Q: What is the target, and where does the binder sit?

A: It is nucleoside diphosphate kinase from Bacillota, an enzyme that transfers phosphate between nucleotides. A 66-residue minibinder lays two helices across a site made mostly of helices and loops.

Q: These are the starting sequences.

Target: MEQTFIMVKPDGVEQAVIGQIISRFEAKGYQLVHASVLTISEELAKKHYEAHKDRDFFDDLVSFITSGPVFPMVWQGENIIEEARELIGATNPKEAKAGTIRADFGTSISNNVIHGSDSKENAIREIDLFFHS

Binder: RESRAEERRRLERQLEALLERFDRVARRFRASPLAGSAGARAANRHRIRYMFQIVEELQRRIKQAQ

How is each mutant judged?

A: Structures and outcomes alike are computed, with nothing measured in an assay. Each mutant is compared with the working design, the best binder so far.

Q: Binder Y50 rests on target I109 and S110, and binder F52 on target Y49, H52, F57 and L61. Is Y50→K with F52→H predicted to bind more strongly?

A: No, it is predicted to bind more weakly, and no reliable pose emerges. More polar side chains may suit these largely nonpolar contacts poorly, though neither mutation can be singled out.

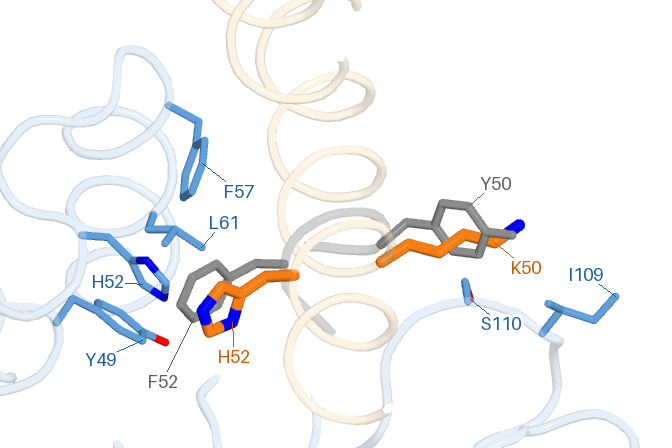
Binder F52→H and Y50→K, with old side chains gray, new ones orange, and target Y49, H52, F57, L61, I109 and S110 blue. Here and below, any dashes link polar atoms that lie close in one sampled model; a bond that most other predictions lack is treated as absent in the text.

Q: Binder A26 lies against target F57, while binder H46 grazes target S110 and N111. Do A26→F and H46→N loosen the hold?

A: Yes, the predicted hold is much reduced, and the binder's placement is uncertain. A ring may not fit where alanine sits.

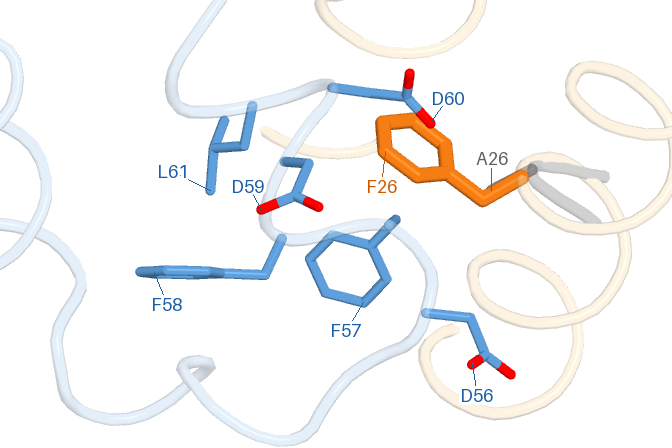
Binder A26→F, overlaid on the earlier pose, near target D56, F57 and D60.

Q: What follows from A26→Y with Y50→L, at the contacts with target F57, I109 and S110?

A: Decline, and a steep one in the prediction. There is no trustworthy pose to inspect, but a second large ring at binder position 26 again suggests crowding.

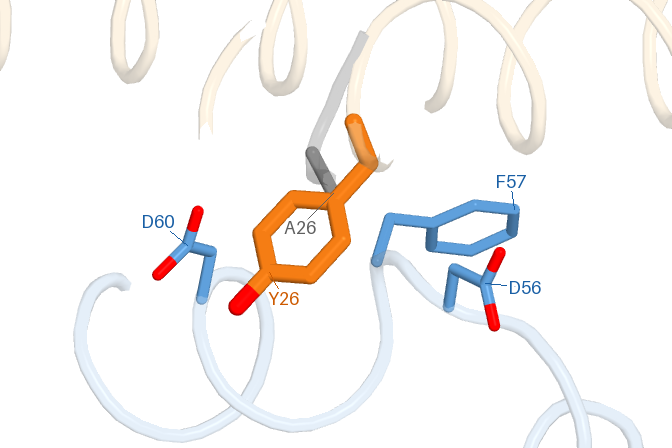
Binder A26→Y beside target D56, F57 and D60.

Q: Binder E16 forms a salt bridge with target R55, and binder R27 with target D56. How would binding shift with E16→L and R27→E?

A: It is expected to weaken greatly, with no settled pose. Leucine cannot pair with arginine, and glutamate would face another acid, so lost charge matching is a plausible cause.

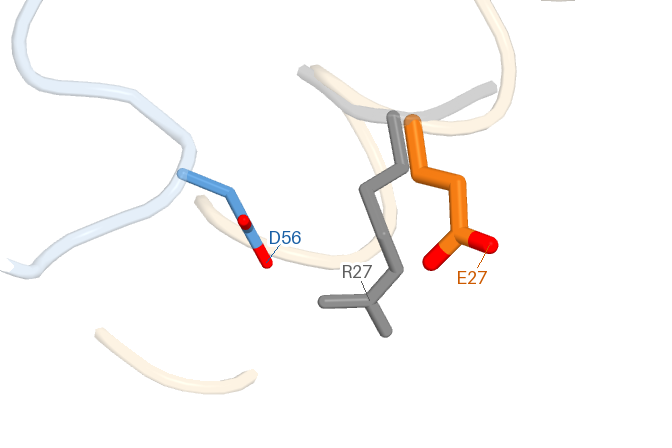
Binder R27→E, overlaid on the earlier pose, facing target D56.

Q: Binder L19 touches target R55 and F57, and binder K63 pairs with target D118. Does a mutant with L19→M and K63→G bind more strongly?

A: No, predicted binding is comparable. Binder M19 keeps leucine's contacts, probably because it is similarly nonpolar. Glycine gives up the salt bridge, which seems dispensable here.

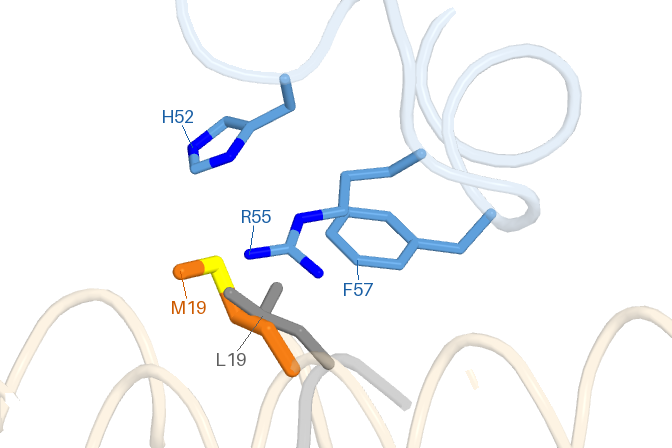
Binder L19→M near target H52, R55 and F57.

Q: Binder D23 pairs with target R55 and hydrogen-bonds to the backbone of target D56 and F57. Binder R49 meets target F64, S110 and N111. Do D23→S and R49→S reduce the hold?

A: No, the modelled hold is about the same. Binder S23 touches target D56, while binder S49 touches target F64 and bonds to the backbone of target S110. Binder N44 gains a hydrogen bond to target D60. New bonds, and less repulsion from target D56, may offset the lost contacts.

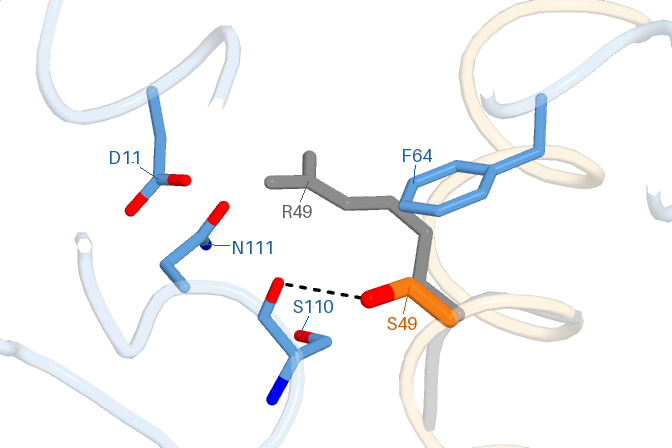
Binder R49→S near target F64, S110 and N111.

Q: Binder E20 only brushes target R55, the partner of binder D23. What is the consequence of E20→D with D23→R?

A: A large predicted decline, without a dependable pose. Since serine is tolerated at binder position 23, arginine's bulk or its charge beside target R55 is a likelier cause than losing aspartate.

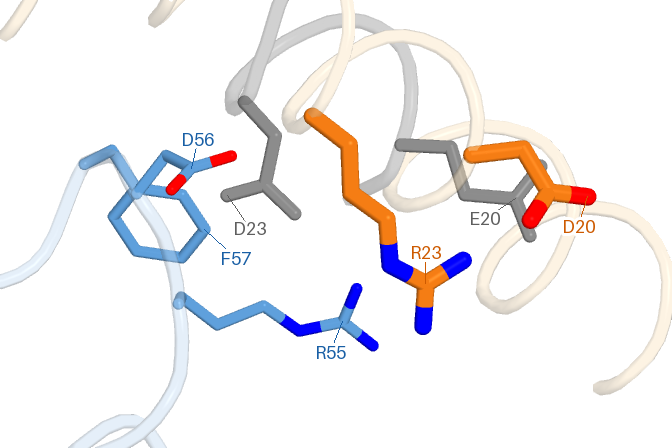
Binder D23→R and E20→D, overlaid on the earlier pose, near target R55, D56 and F57.

Q: Binder R60 lies against target D118. How would binding shift with R60→Y?

A: It is predicted to strengthen greatly, and this mutant replaces the starting sequence as the working design. Tyrosine keeps that contact and adds target R85. A neutral ring can probably settle against this arginine, where another positive charge would be repelled.

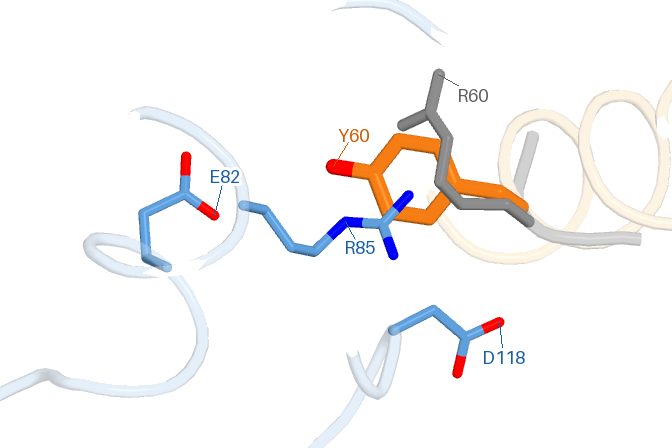
Binder R60→Y among target E82, R85 and D118.

Q: Binder F22 rests on target F57, and binder R45 skims target F64 and S67. Is F22→M with R45→A predicted to bind more strongly?

A: Yes, much more strongly in the prediction, and both are carried forward. Methionine still meets target F57, while alanine has no steady contact. Binder I48 shifts from target L61 to F57, and the backbone of binder H46 bonds to target S110. A flexible side chain and a smaller one may let the helices seat better, but their contributions cannot be separated.

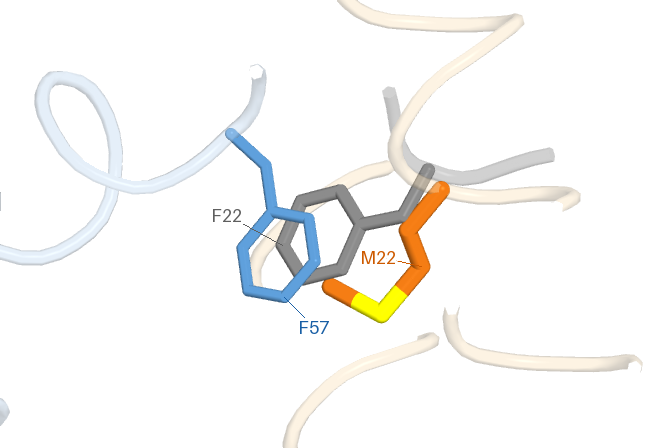
Binder F22→M against target F57.

Q: Binder Q53 hydrogen-bonds to target K9 and N112 and touches target I109. Does Q53→L, with M22→E beside target F57, loosen the hold?

A: Yes, the computed hold drops sharply. Binder E22 still lies on target F57, and binder L53 touches target I109, S110 and N112 without glutamine's hydrogen bonds. Both the charge against a nonpolar ring and the missing bonds could be costly.

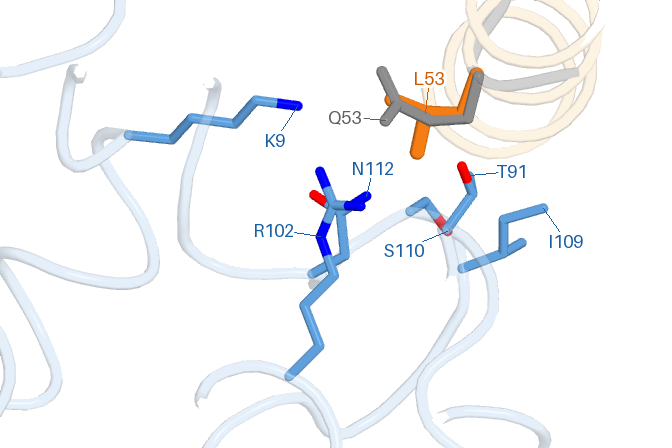
Binder Q53→L near target K9, I109, S110 and N112.

Q: Binder R49 now leans on target F64. What effect does R49→F have?

A: None, to judge by predicted binding, so it is not kept. The ring reaches target K9, F64 and I65, but hydrogen bonds to target S110 and N112 disappear elsewhere, perhaps cancelling the gain.

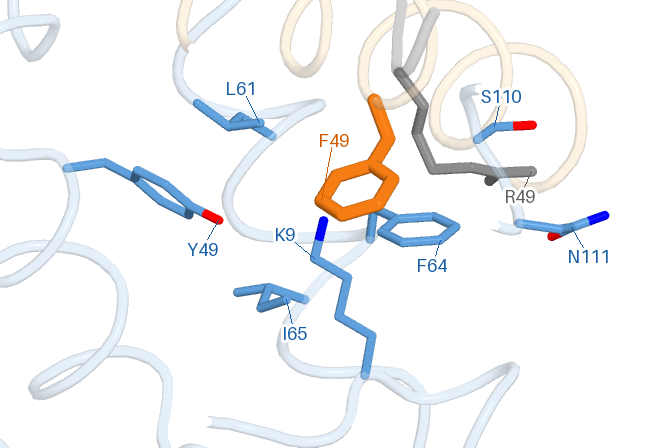
Binder R49→F near target K9, F64 and I65.

Q: Binder Y50 touches target I109, and its backbone bonds to target S110. How would Y50→S shift binding?

A: It is not expected to shift. Serine hardly reaches either residue, but binder I54 now meets target I109 and may stand in for the ring.

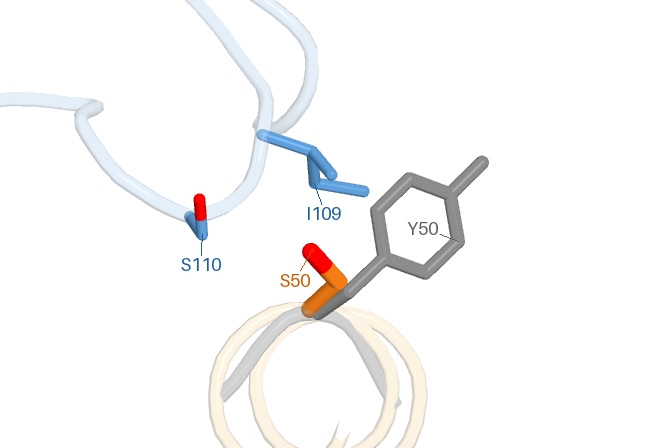
Binder Y50→S beside target I109 and S110.

Q: Binder F52 still sits among target Y49, H52, F57 and L61. Does the F52→E mutant bind more strongly?

A: No, predicted binding is far weaker. Glutamate retains only target L61, the pose shifts, and hydrogen bonds to target S110 are lost. This largely aromatic pocket probably accommodates a charge poorly.

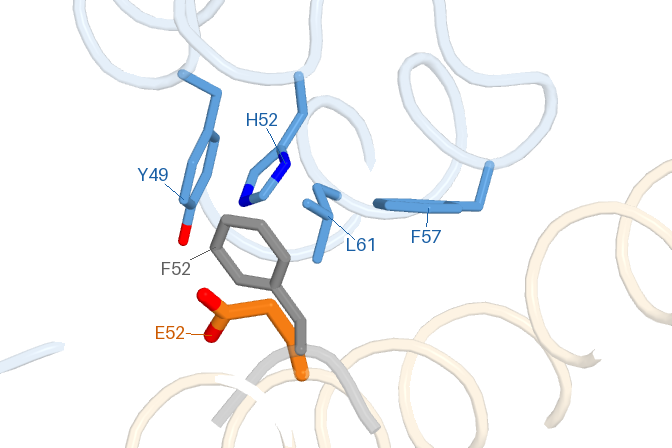
Binder F52→E among target Y49, H52, F57 and L61.

Q: Returning to binder R49 on target F64, and binder Y50 on target I109 and S110, does R49→F with Y50→G reduce the hold?

A: No, the predicted hold becomes firmer, and both join the working design. Phenylalanine again reaches target K9, F64 and I65, while glycine makes little contact. Binder N44 and A45 engage target D60, although some hydrogen bonds elsewhere are lost. Since R49→F alone makes no difference, removing the neighbouring ring may help it settle. However, Y50→G is not tested alone, and the contacts do not clearly explain the gain.

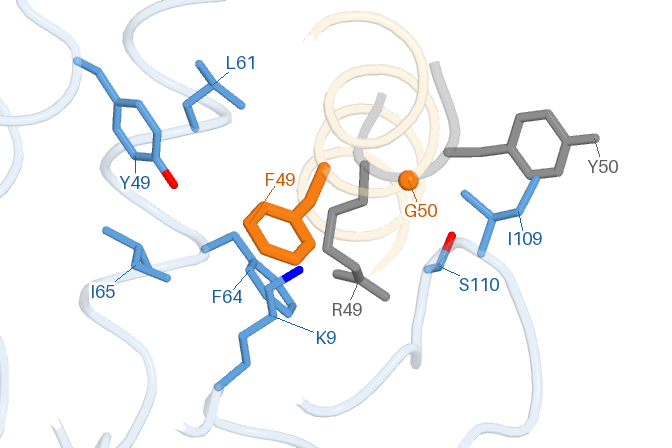
Binder R49→F and Y50→G near target K9, F64, I65, I109 and S110.

Q: Binder F52 fills its pocket, and binder Q59 grazes target H52. What is the consequence of F52→L with Q59→S?

A: Essentially none is predicted. Leucine keeps target Y49, H52 and L61 but misses target F57, and serine has no lasting contact. The pocket seems to need nonpolar bulk more than a ring.

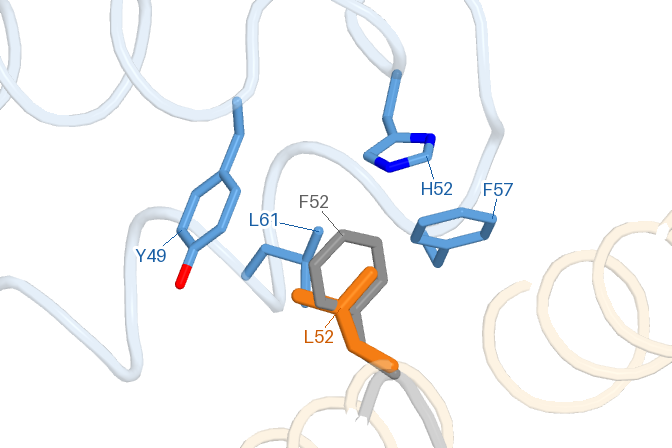
Binder F52→L among target Y49, H52, F57 and L61.

Q: Binder A45 touches target D60 and F64, and binder F49 touches target K9, F64 and I65. How would binding shift with A45→Q and F49→Y?

A: It is predicted to stay level. Glutamine meets target D60 and S63, while tyrosine keeps the ring's contacts and hydrogen-bonds to target K9. Binder N44 loses its bond to target D60, possibly an even trade.

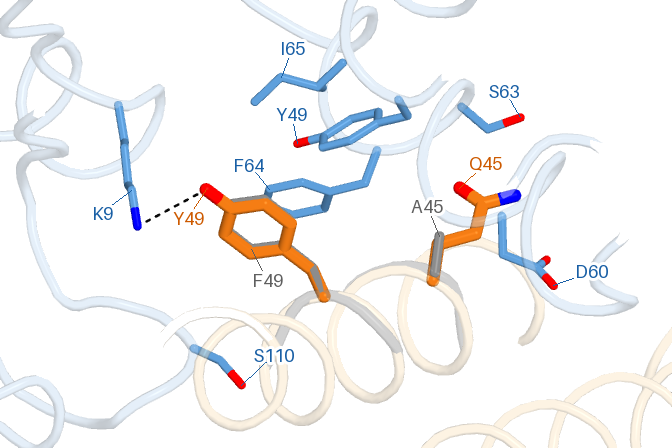
Binder F49→Y and A45→Q near target K9, D60, S63, F64 and I65.

Q: Which design ranks best overall?

A: The one carrying F22→M, R45→A, R49→F, Y50→G and R60→Y. Its predicted binding is far better than the starting design's, and its interface is modelled with confidence.

Its sequence is: RESRAEERRRLERQLEALLERMDRVARRFRASPLAGSAGARAANAHRIFGMFQIVEELQYRIKQAQ

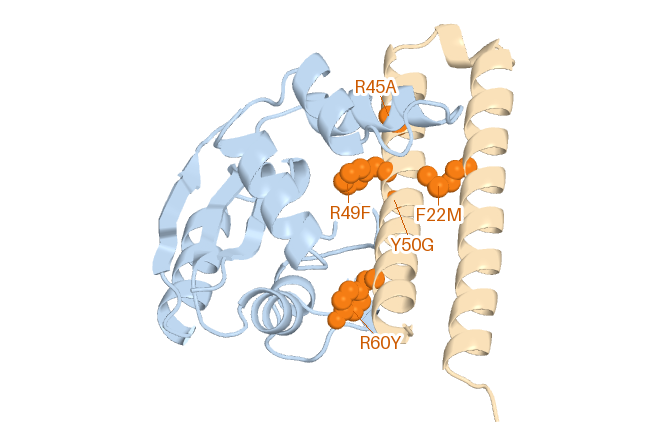
The final complex, with the target pale blue, the binder pale orange and side chains that differ from the start as orange spheres.

Q: What does this target want from a binder?

A: The predictions favor a nonpolar core. Binder L19, M22, A26 and I48 gather around target F57, phenylalanine or leucine at binder position 52 fills the adjoining pocket, and binder F49, accompanied by G50, lies against target F64 and I65. The clearest single gain is tyrosine at binder position 60, beside target R85, while binder M22 and A45 are favored as a pair.

Around that core, the best model keeps binder E16 and D23 opposite target R55, binder R27 and R30 opposite target D56, and binder Q53 bonded to target K9.

The predictions argue most directly against glutamate at binder position 52. On the less certain evidence of paired mutations, they also disfavor large rings at binder position 26, arginine at 23, glutamate at 22 or 27, and leucine at 16 or 53.